The helices, strands and loops of this ABM domain-containing protein posed a familiar chemical problem: a binder had to cover greasy side chains without leaving nearby charges and backbone groups stripped of water and unpaired. Every structure and effect here was computed, and no binding was measured.

Target: MTTNQNTNQNTDGAGSDEPVALYGFLTPKDGHREQLRELLASLVEPSRSHRGSLVYRLQEQEDGRFFLYELWASRAELALHHGTAVLKDVLARLPEHLAGAPEAYEGRLVGE

Starting nanobody: QLQLVESGGGLVQAGGSLRLSCTASGRNYTLGWFRQGPGKEREFVARISWDGGDTYYADSVKGRFTISRDNAKNTLYLQMNSLKSEDTAVYYCAATVWKNPVREEFFDSWGKGTRVTVSS

Predicted complex (target, then binder):
Amino acid sequence: MTTNQNTNQNTDGAGSDEPVALYGFLTPKDGHREQLRELLASLVEPSRSHRGSLVYRLQEQEDGRFFLYELWASRAELALHHGTAVLKDVLARLPEHLAGAPEAYEGRLVGE
Amino acid sequence: QLQLVESGGGLVQAGGSLRLSCTASGRNYTLGWFRQGPGKEREFVARISWDGGDTYYADSVKGRFTISRDNAKNTLYLQMNSLKSEDTAVYYCAATVWKNPVREEFFDSWGKGTRVTVSS
Repeated sequence: MTTNQNTNQNTDGAGSDEPVALYGFLTPKDGHREQLRELLASLVEPSRSHRGSLVYRLQEQEDGRFFLYELWASRAELALHHGTAVLKDVLARLPEHLAGAPEAYEGRLVGE
Repeated sequence: QLQLVESGGGLVQAGGSLRLSCTASGRNYTLGWFRQGPGKEREFVARISWDGGDTYYADSVKGRFTISRDNAKNTLYLQMNSLKSEDTAVYYCAATVWKNPVREEFFDSWGKGTRVTVSS
């Protein structure tokens, strides 16, 4: 599987009807692992229930990071998700529990 | 909610310089500048990491604009040199928790903007 690292995210997104895959890693600050787990877990059900959410998967990694994978039916529906109050609230709380800025990467499905 | 307040906009002649400031009341955010010119969509200008060590620029401003931050003063800056008429826009500061985005939907806190007009 090829890692799709797009640090500037400036590739033209003309395919607004195409599915968009996202993934990222979040590293908890020392002593904040459970708090970060609870905060991220609070996103899972609301995000899975959002229109256009095809996959929303949160995993706790062996090395202590959290991995989040999202698949959205289109970029337009991803943008609506980013505008929701629940996501904005979680994003406002995240920095308190993070060791550093989380990585986020975007990809396009191949073969589905 | 992070509060962001821009200042420093104004009228400047082509070839001139201007420095924008944004008061940002938090430390653990990636900060950025966006702009919206007349009749145009809002576009990415530059971003800077939490600690100030990583910067990234849109091609249209690379080499002319410098983003910086002073976390002790909670202030983001944009130094704009060699200004051109196409730099005329309302400039917005914005914040995100994510390390590397350039798309506006990944920025969840925004200032109200400061106007820059570049005259010939």

Numbering runs sequentially along each chain, not by an antibody scheme. The starting nanobody had no reliable placement on the target. Each round modified the current lead, and only improvements were carried forward.

## Round 1: W50K, R103Y

Swapping W50K in the binder's CDR2 loop and R103Y in CDR3 made the modelled interaction weaker. Each loop traded between an aromatic ring and a positive charge, but neither design docked convincingly, so contacts offered no explanation.

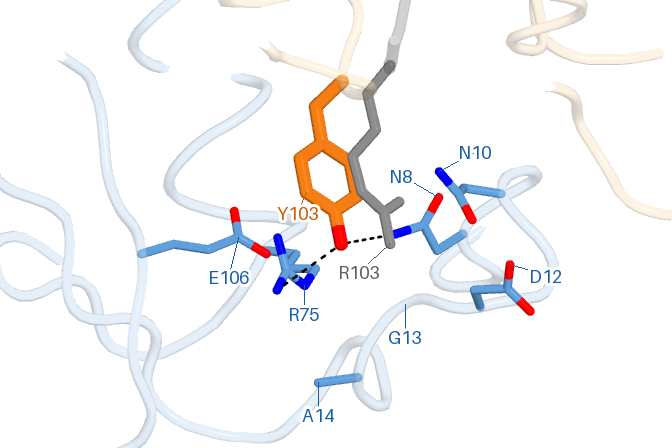
R103Y near target R75 and E106, with the old side chain gray, the new one orange and target residues blue. Here and below, any dashes link polar atoms that lie close in one sampled model; only those that persist from model to model count as bonds in the text.

## Round 2: N28D, W50S

N28D in CDR1, with W50S, also weakened the modelled interaction. Adding an acid and removing a large ring left the placement unresolved.

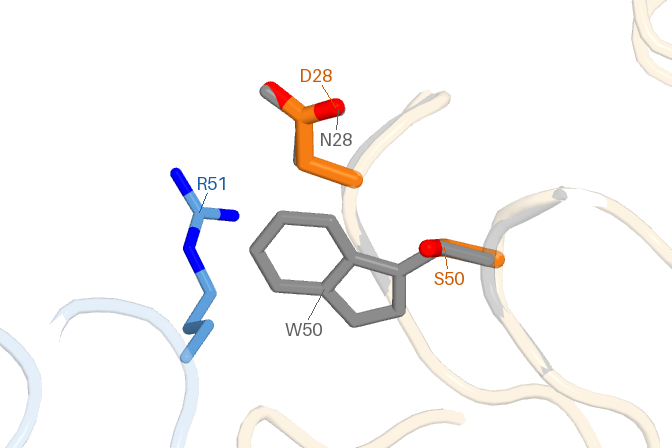
W50S and N28D with target R51, the old binder laid onto the new pose.

## Round 3: V97I

With V97I in CDR3, the modelled interaction got stronger, and this became the current lead. A defined pose emerged, with binder I97 against target L91, L94, P95 and P102. Isoleucine keeps valine's branching and adds a carbon, which probably filled this hydrophobic patch better.

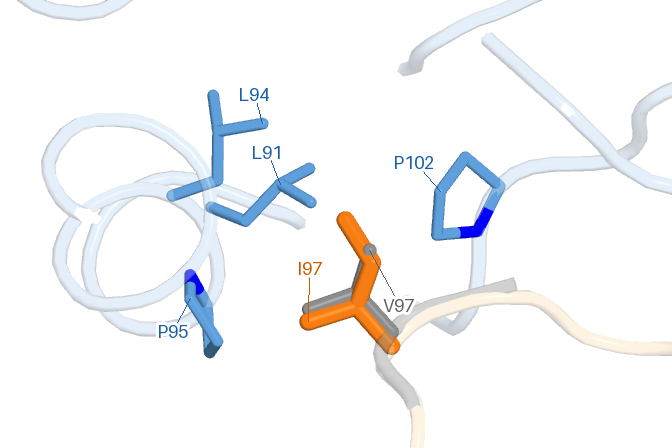
V97I among target L91, L94, P95 and P102.

## Round 4: Y56Q, I97F

Y56Q, at the edge of CDR2, and I97F left the modelled interaction far weaker. Binder Y56 had hydrogen-bonded to target N6, and the variant had no dependable pose. A rigid ring may have overfilled isoleucine's patch, though either swap could have been responsible.

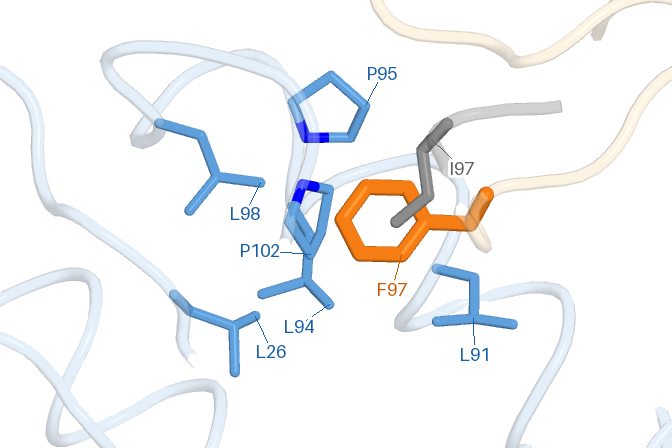
I97F with target L91, L94, P95 and P102.

## Round 5: W98M, F106S

The CDR3 swaps W98M and F106S weakened the modelled interaction sharply. Binder W98 had rested against target M1, P102 and A104, and binder F106 against target T2 and T3. Docking became uncertain, plausibly because so much aromatic surface was gone.

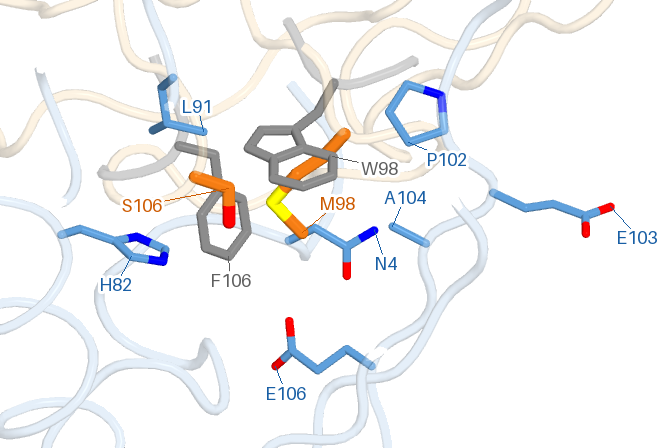
W98M and F106S with target H82, P102 and A104.

## Round 6: W98E, E105S

A far weaker modelled interaction followed W98E and E105S. Binder E105, also in CDR3, had formed a salt bridge with target R75 and a backbone hydrogen bond to target H82. Removing that charge while putting an acid at a largely nonpolar contact may explain why no clear pose survived.

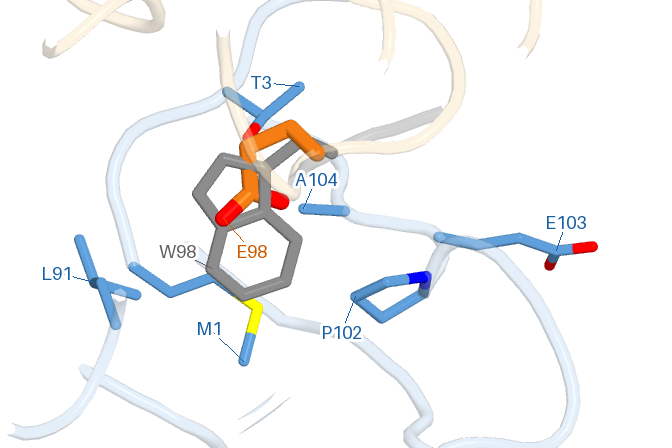
W98E laid onto the earlier design's pose, near target M1, P102 and A104.

## Round 7: W98M, V102S

W98M with V102S made the modelled interaction much weaker. Binder V102 had only grazed target N4 and N6, so the missing tryptophan was the likelier reason the placement dissolved, although it was never changed alone.

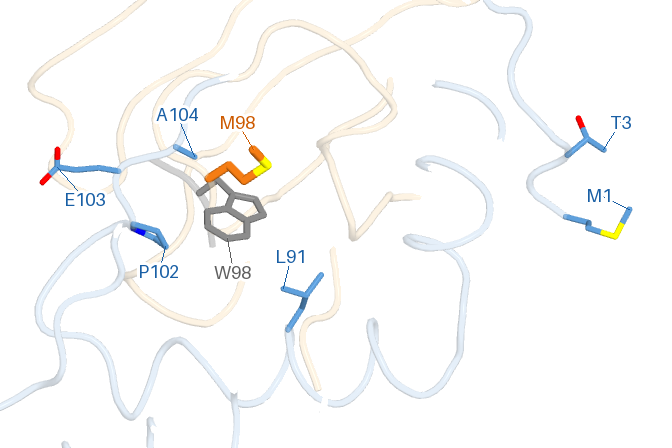
W98M beside target M1, P102 and A104.

## Round 8: Y56T, W98F, N100V, F106H

Together, Y56T, W98F, N100V and F106H greatly weakened the modelled interaction. Binder N100 had hydrogen-bonded to target Q5 and the backbone of target A104, which valine's side chain cannot do. The other swaps all shrank contacting aromatics, so the loss of a settled pose had several possible causes.

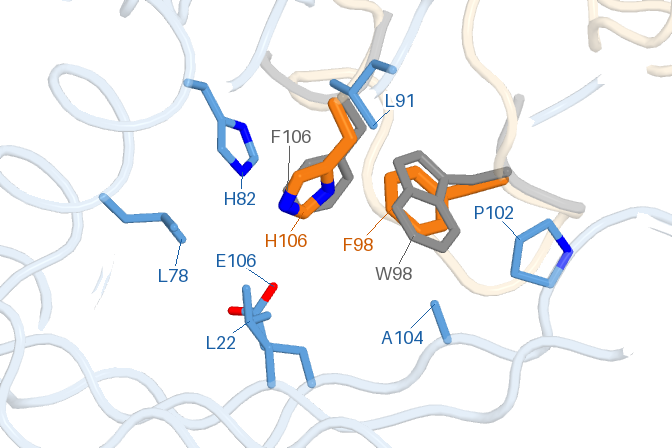
W98F and F106H with target L22, H82, P102 and A104.

## Round 9: N100Q, E105N

The modelled interaction got weaker with N100Q and E105N. Both positions stayed polar, yet docking became unreliable. The longer amide may have missed the backbone of target A104, and neutral asparagine could not replace the salt bridge to target R75.

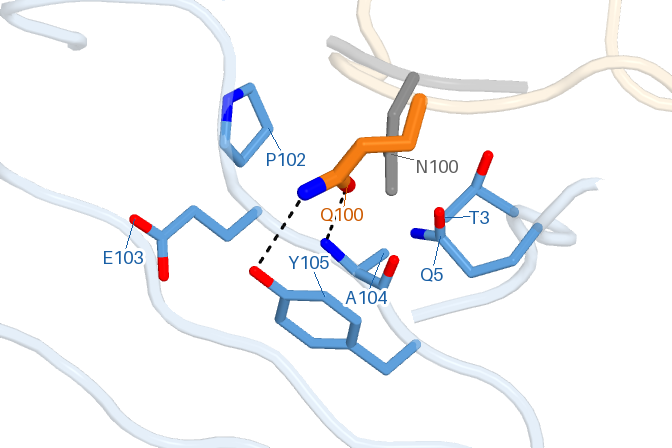
N100Q near target Q5, E103 and A104.

## Round 10: W50S, V102I

Pairing W50S with V102I gave a far weaker modelled interaction. Binder W50 had lain across target L98, G100 and A101, whereas binder V102 was peripheral. The lost ring seemed the likelier cause of the uncertain placement.

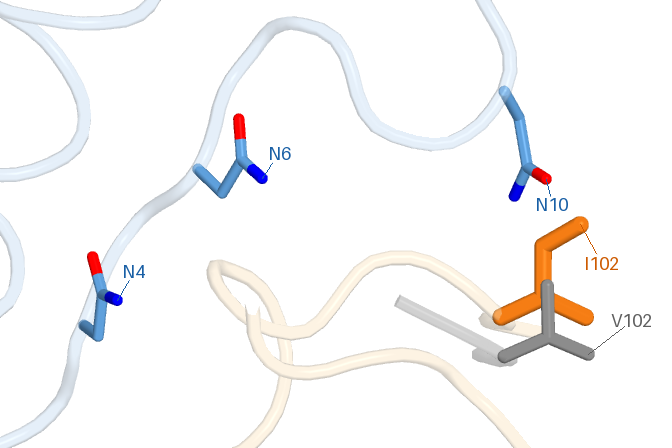
V102I near target N4, N6 and N10.

## Round 11: W50S

W50S alone made the modelled interaction much weaker, leaving no trustworthy pose. This isolated the tryptophan's importance in the current lead. Presumably serine was too small to cover the target loop around G100 and A101.

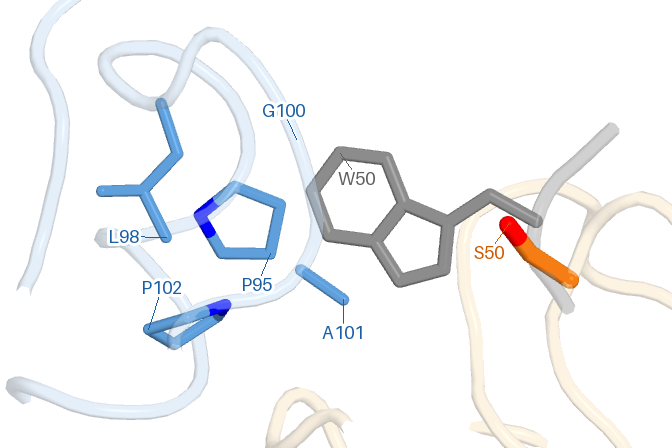
W50S beside target L98, G100 and A101.

## Round 12: Y29F, Y56R, I97L, V102G

After Y29F, Y56R, I97L and V102G, the modelled interaction was far weaker. Binder Y29, in CDR1, had leaned on target P95, which binder I97 also touched. Leucine's different branching, a new charge near target N6 or a floppier CDR3 could each have unsettled the docking.

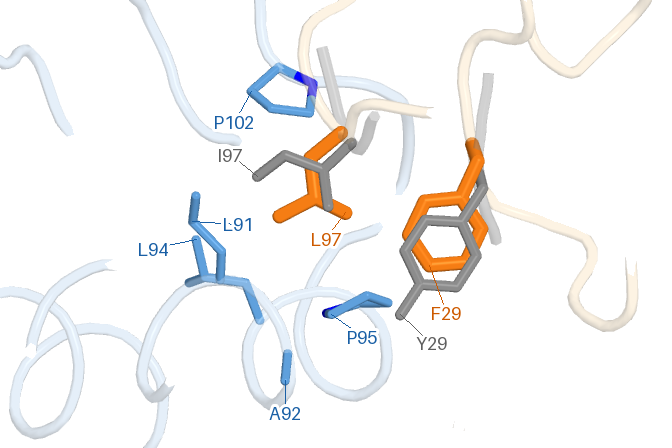
I97L and Y29F with target L91, A92 and P95.

## Round 13: P101Y, D108M

P101Y and D108M, both in CDR3, strengthened the modelled interaction and were kept. Binder P101 had merely brushed target T3, while the tyrosine reached target L22 and A104. Binder D108 had scarcely met target L91, while methionine nestled against target L91 and A92, probably suiting that nonpolar helix surface better than an acid.

The pose also shifted. Binder N100 traded its packing against target Q5 for target E103, and binder E105 lost its backbone hydrogen bond to target H82.

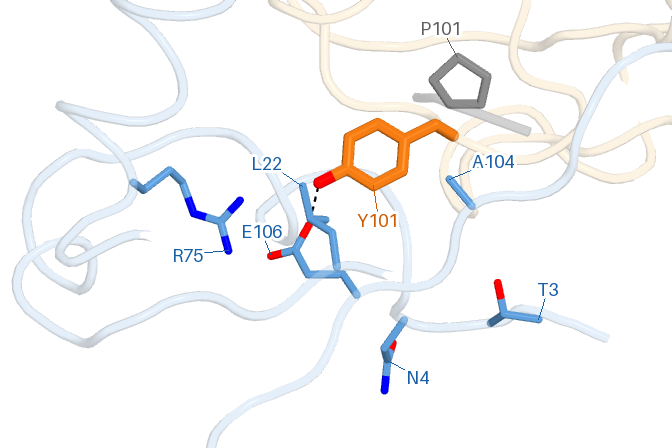
P101Y with target T3, L22 and A104.

## Round 14: Y101T, E105D

Y101T and E105D made the modelled interaction stronger again, giving a new current lead. Threonine gave up the tyrosine's contacts but hydrogen-bonded to target Q9. Binder D105 kept glutamate's contact with target A79 and added packing and a hydrogen bond to target H82, suggesting that the shorter acid fitted this helix better.

Elsewhere, binder Y29 gained a hydrogen bond to the backbone of target A92, while binder I97 and M108 lost touch with target L94 and A92, respectively. Neither swap could be credited alone.

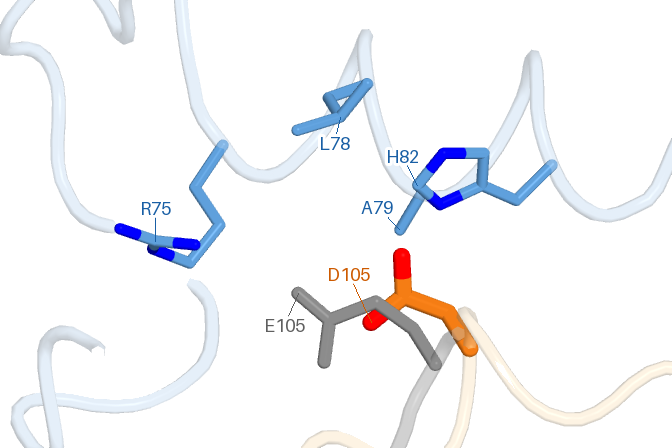
E105D beside target R75, A79 and H82.

## Round 15: N28G, W50S, K99G, M108F

The modelled interaction grew stronger with N28G, W50S, K99G and M108F, and all were carried forward. Binder F108 spread across target K88, L91 and A92, where methionine had reached only L91, and binder I97 regained target L94. Binder G99 shed lysine's contacts with target A101 and E103 but kept the backbone-to-backbone hydrogen bond with target P102. Binder position 28 stayed marginal, and binder V102 left target Q9.

Binder S50 made no lasting contact, giving up the tryptophan's hold on target P95, G100 and A101. That swap had been very costly in round 11, so the remodelled CDR3 may have reduced the reliance on CDR2.

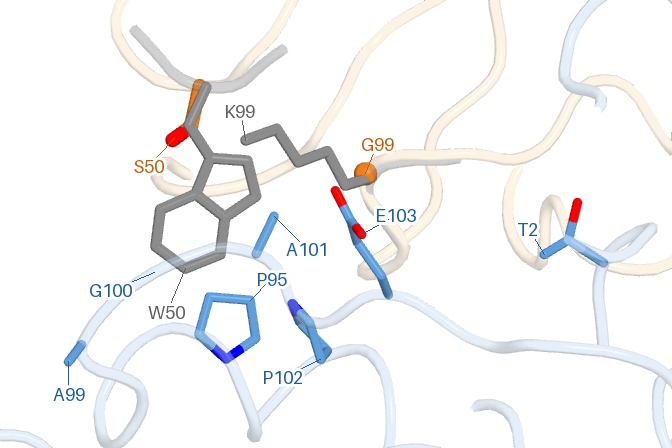
K99G and W50S with target P95, A101, P102 and E103.

## Round 16: I97W, F106Y

I97W and F106Y left the modelled interaction much weaker and the placement doubtful. Tryptophan was probably too bulky for isoleucine's patch, consistent with round 4. Binder F106 by then sat against target L22 and H82, where an added hydroxyl might also have fitted poorly.

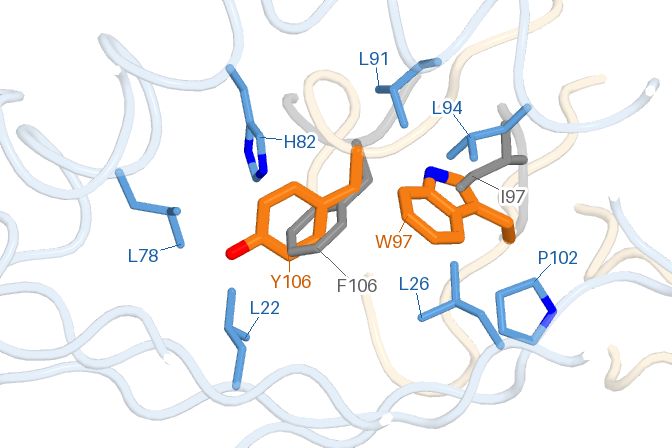
I97W and F106Y among target L22, H82, L91 and L94.

## Round 17: G99K, T101P, D105E, F108D

Combining G99K, T101P, D105E and F108D weakened the modelled interaction severely. These returns to the starting residues left no clear pose. They put an acid where the ring had covered target L91 and A92 and lengthened the partner of target H82, both plausible costs. Binder T101 no longer had a persistent contact, though proline could have altered the loop's shape.

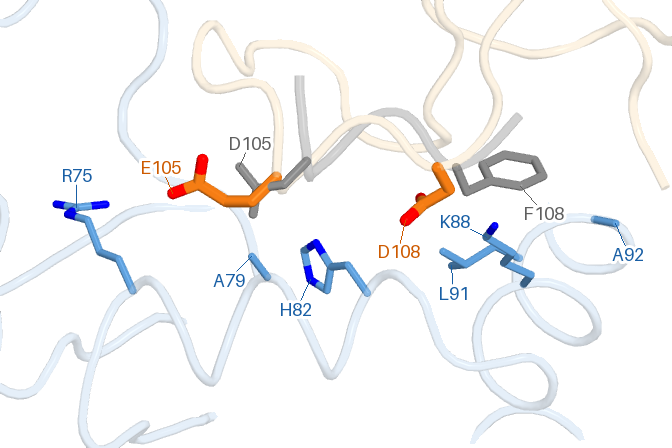
D105E and F108D with target A79, H82, K88 and L91.

## What the predictions favored

The best design came from round 15, with a modelled interaction far stronger than the start's and a confidently predicted interface. It carried N28G, W50S, V97I, K99G, P101T, E105D and D108F.

Final nanobody: QLQLVESGGGLVQAGGSLRLSCTASGRGYTLGWFRQGPGKEREFVARISSDGGDTYYADSVKGRFTISRDNAKNTLYLQMNSLKSEDTAVYYCAATIWGNTVREDFFFSWGKGTRVTVSS

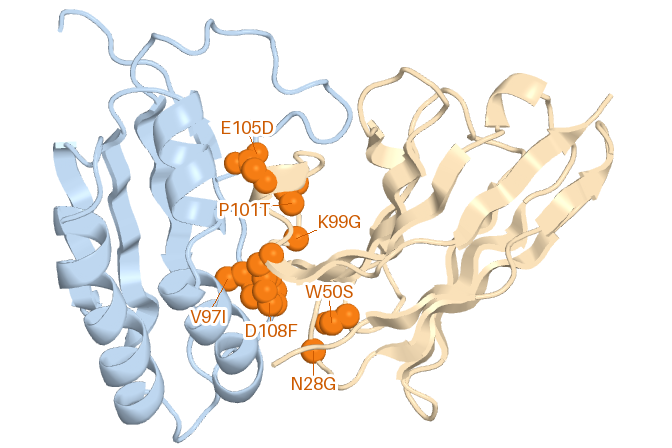
The final complex, with the target pale blue, the binder pale orange and side chains that differ from the start as orange spheres.

The predictions favored a CDR3 with well-fitted nonpolar side chains. Binder I97, the only gain isolated by a single swap, filled the patch of target L91, L94, P95 and P102. Aromatics surrounded it: binder W98 along target residues 102 to 104, binder F106 on target L22 and H82, binder F108 on target K88, L91 and A92, and CDR1's Y29 on target A92 and P95.

For polar contacts, they favored short side chains, with binder D105 bonding to target H82 and binder N100 to the backbone of target A104. Binder position 99 paired with target P102 through its backbone alone. Binder R103 lay against the like-charged target R75, a possible liability that was not tested in this pose.

The predictions disfavored designs with a ring at binder position 97, a smaller residue at 98 or an acid at 108, though those swaps always came with others. Removing binder W50 was tolerated only alongside a CDR3 with broader nonpolar contact.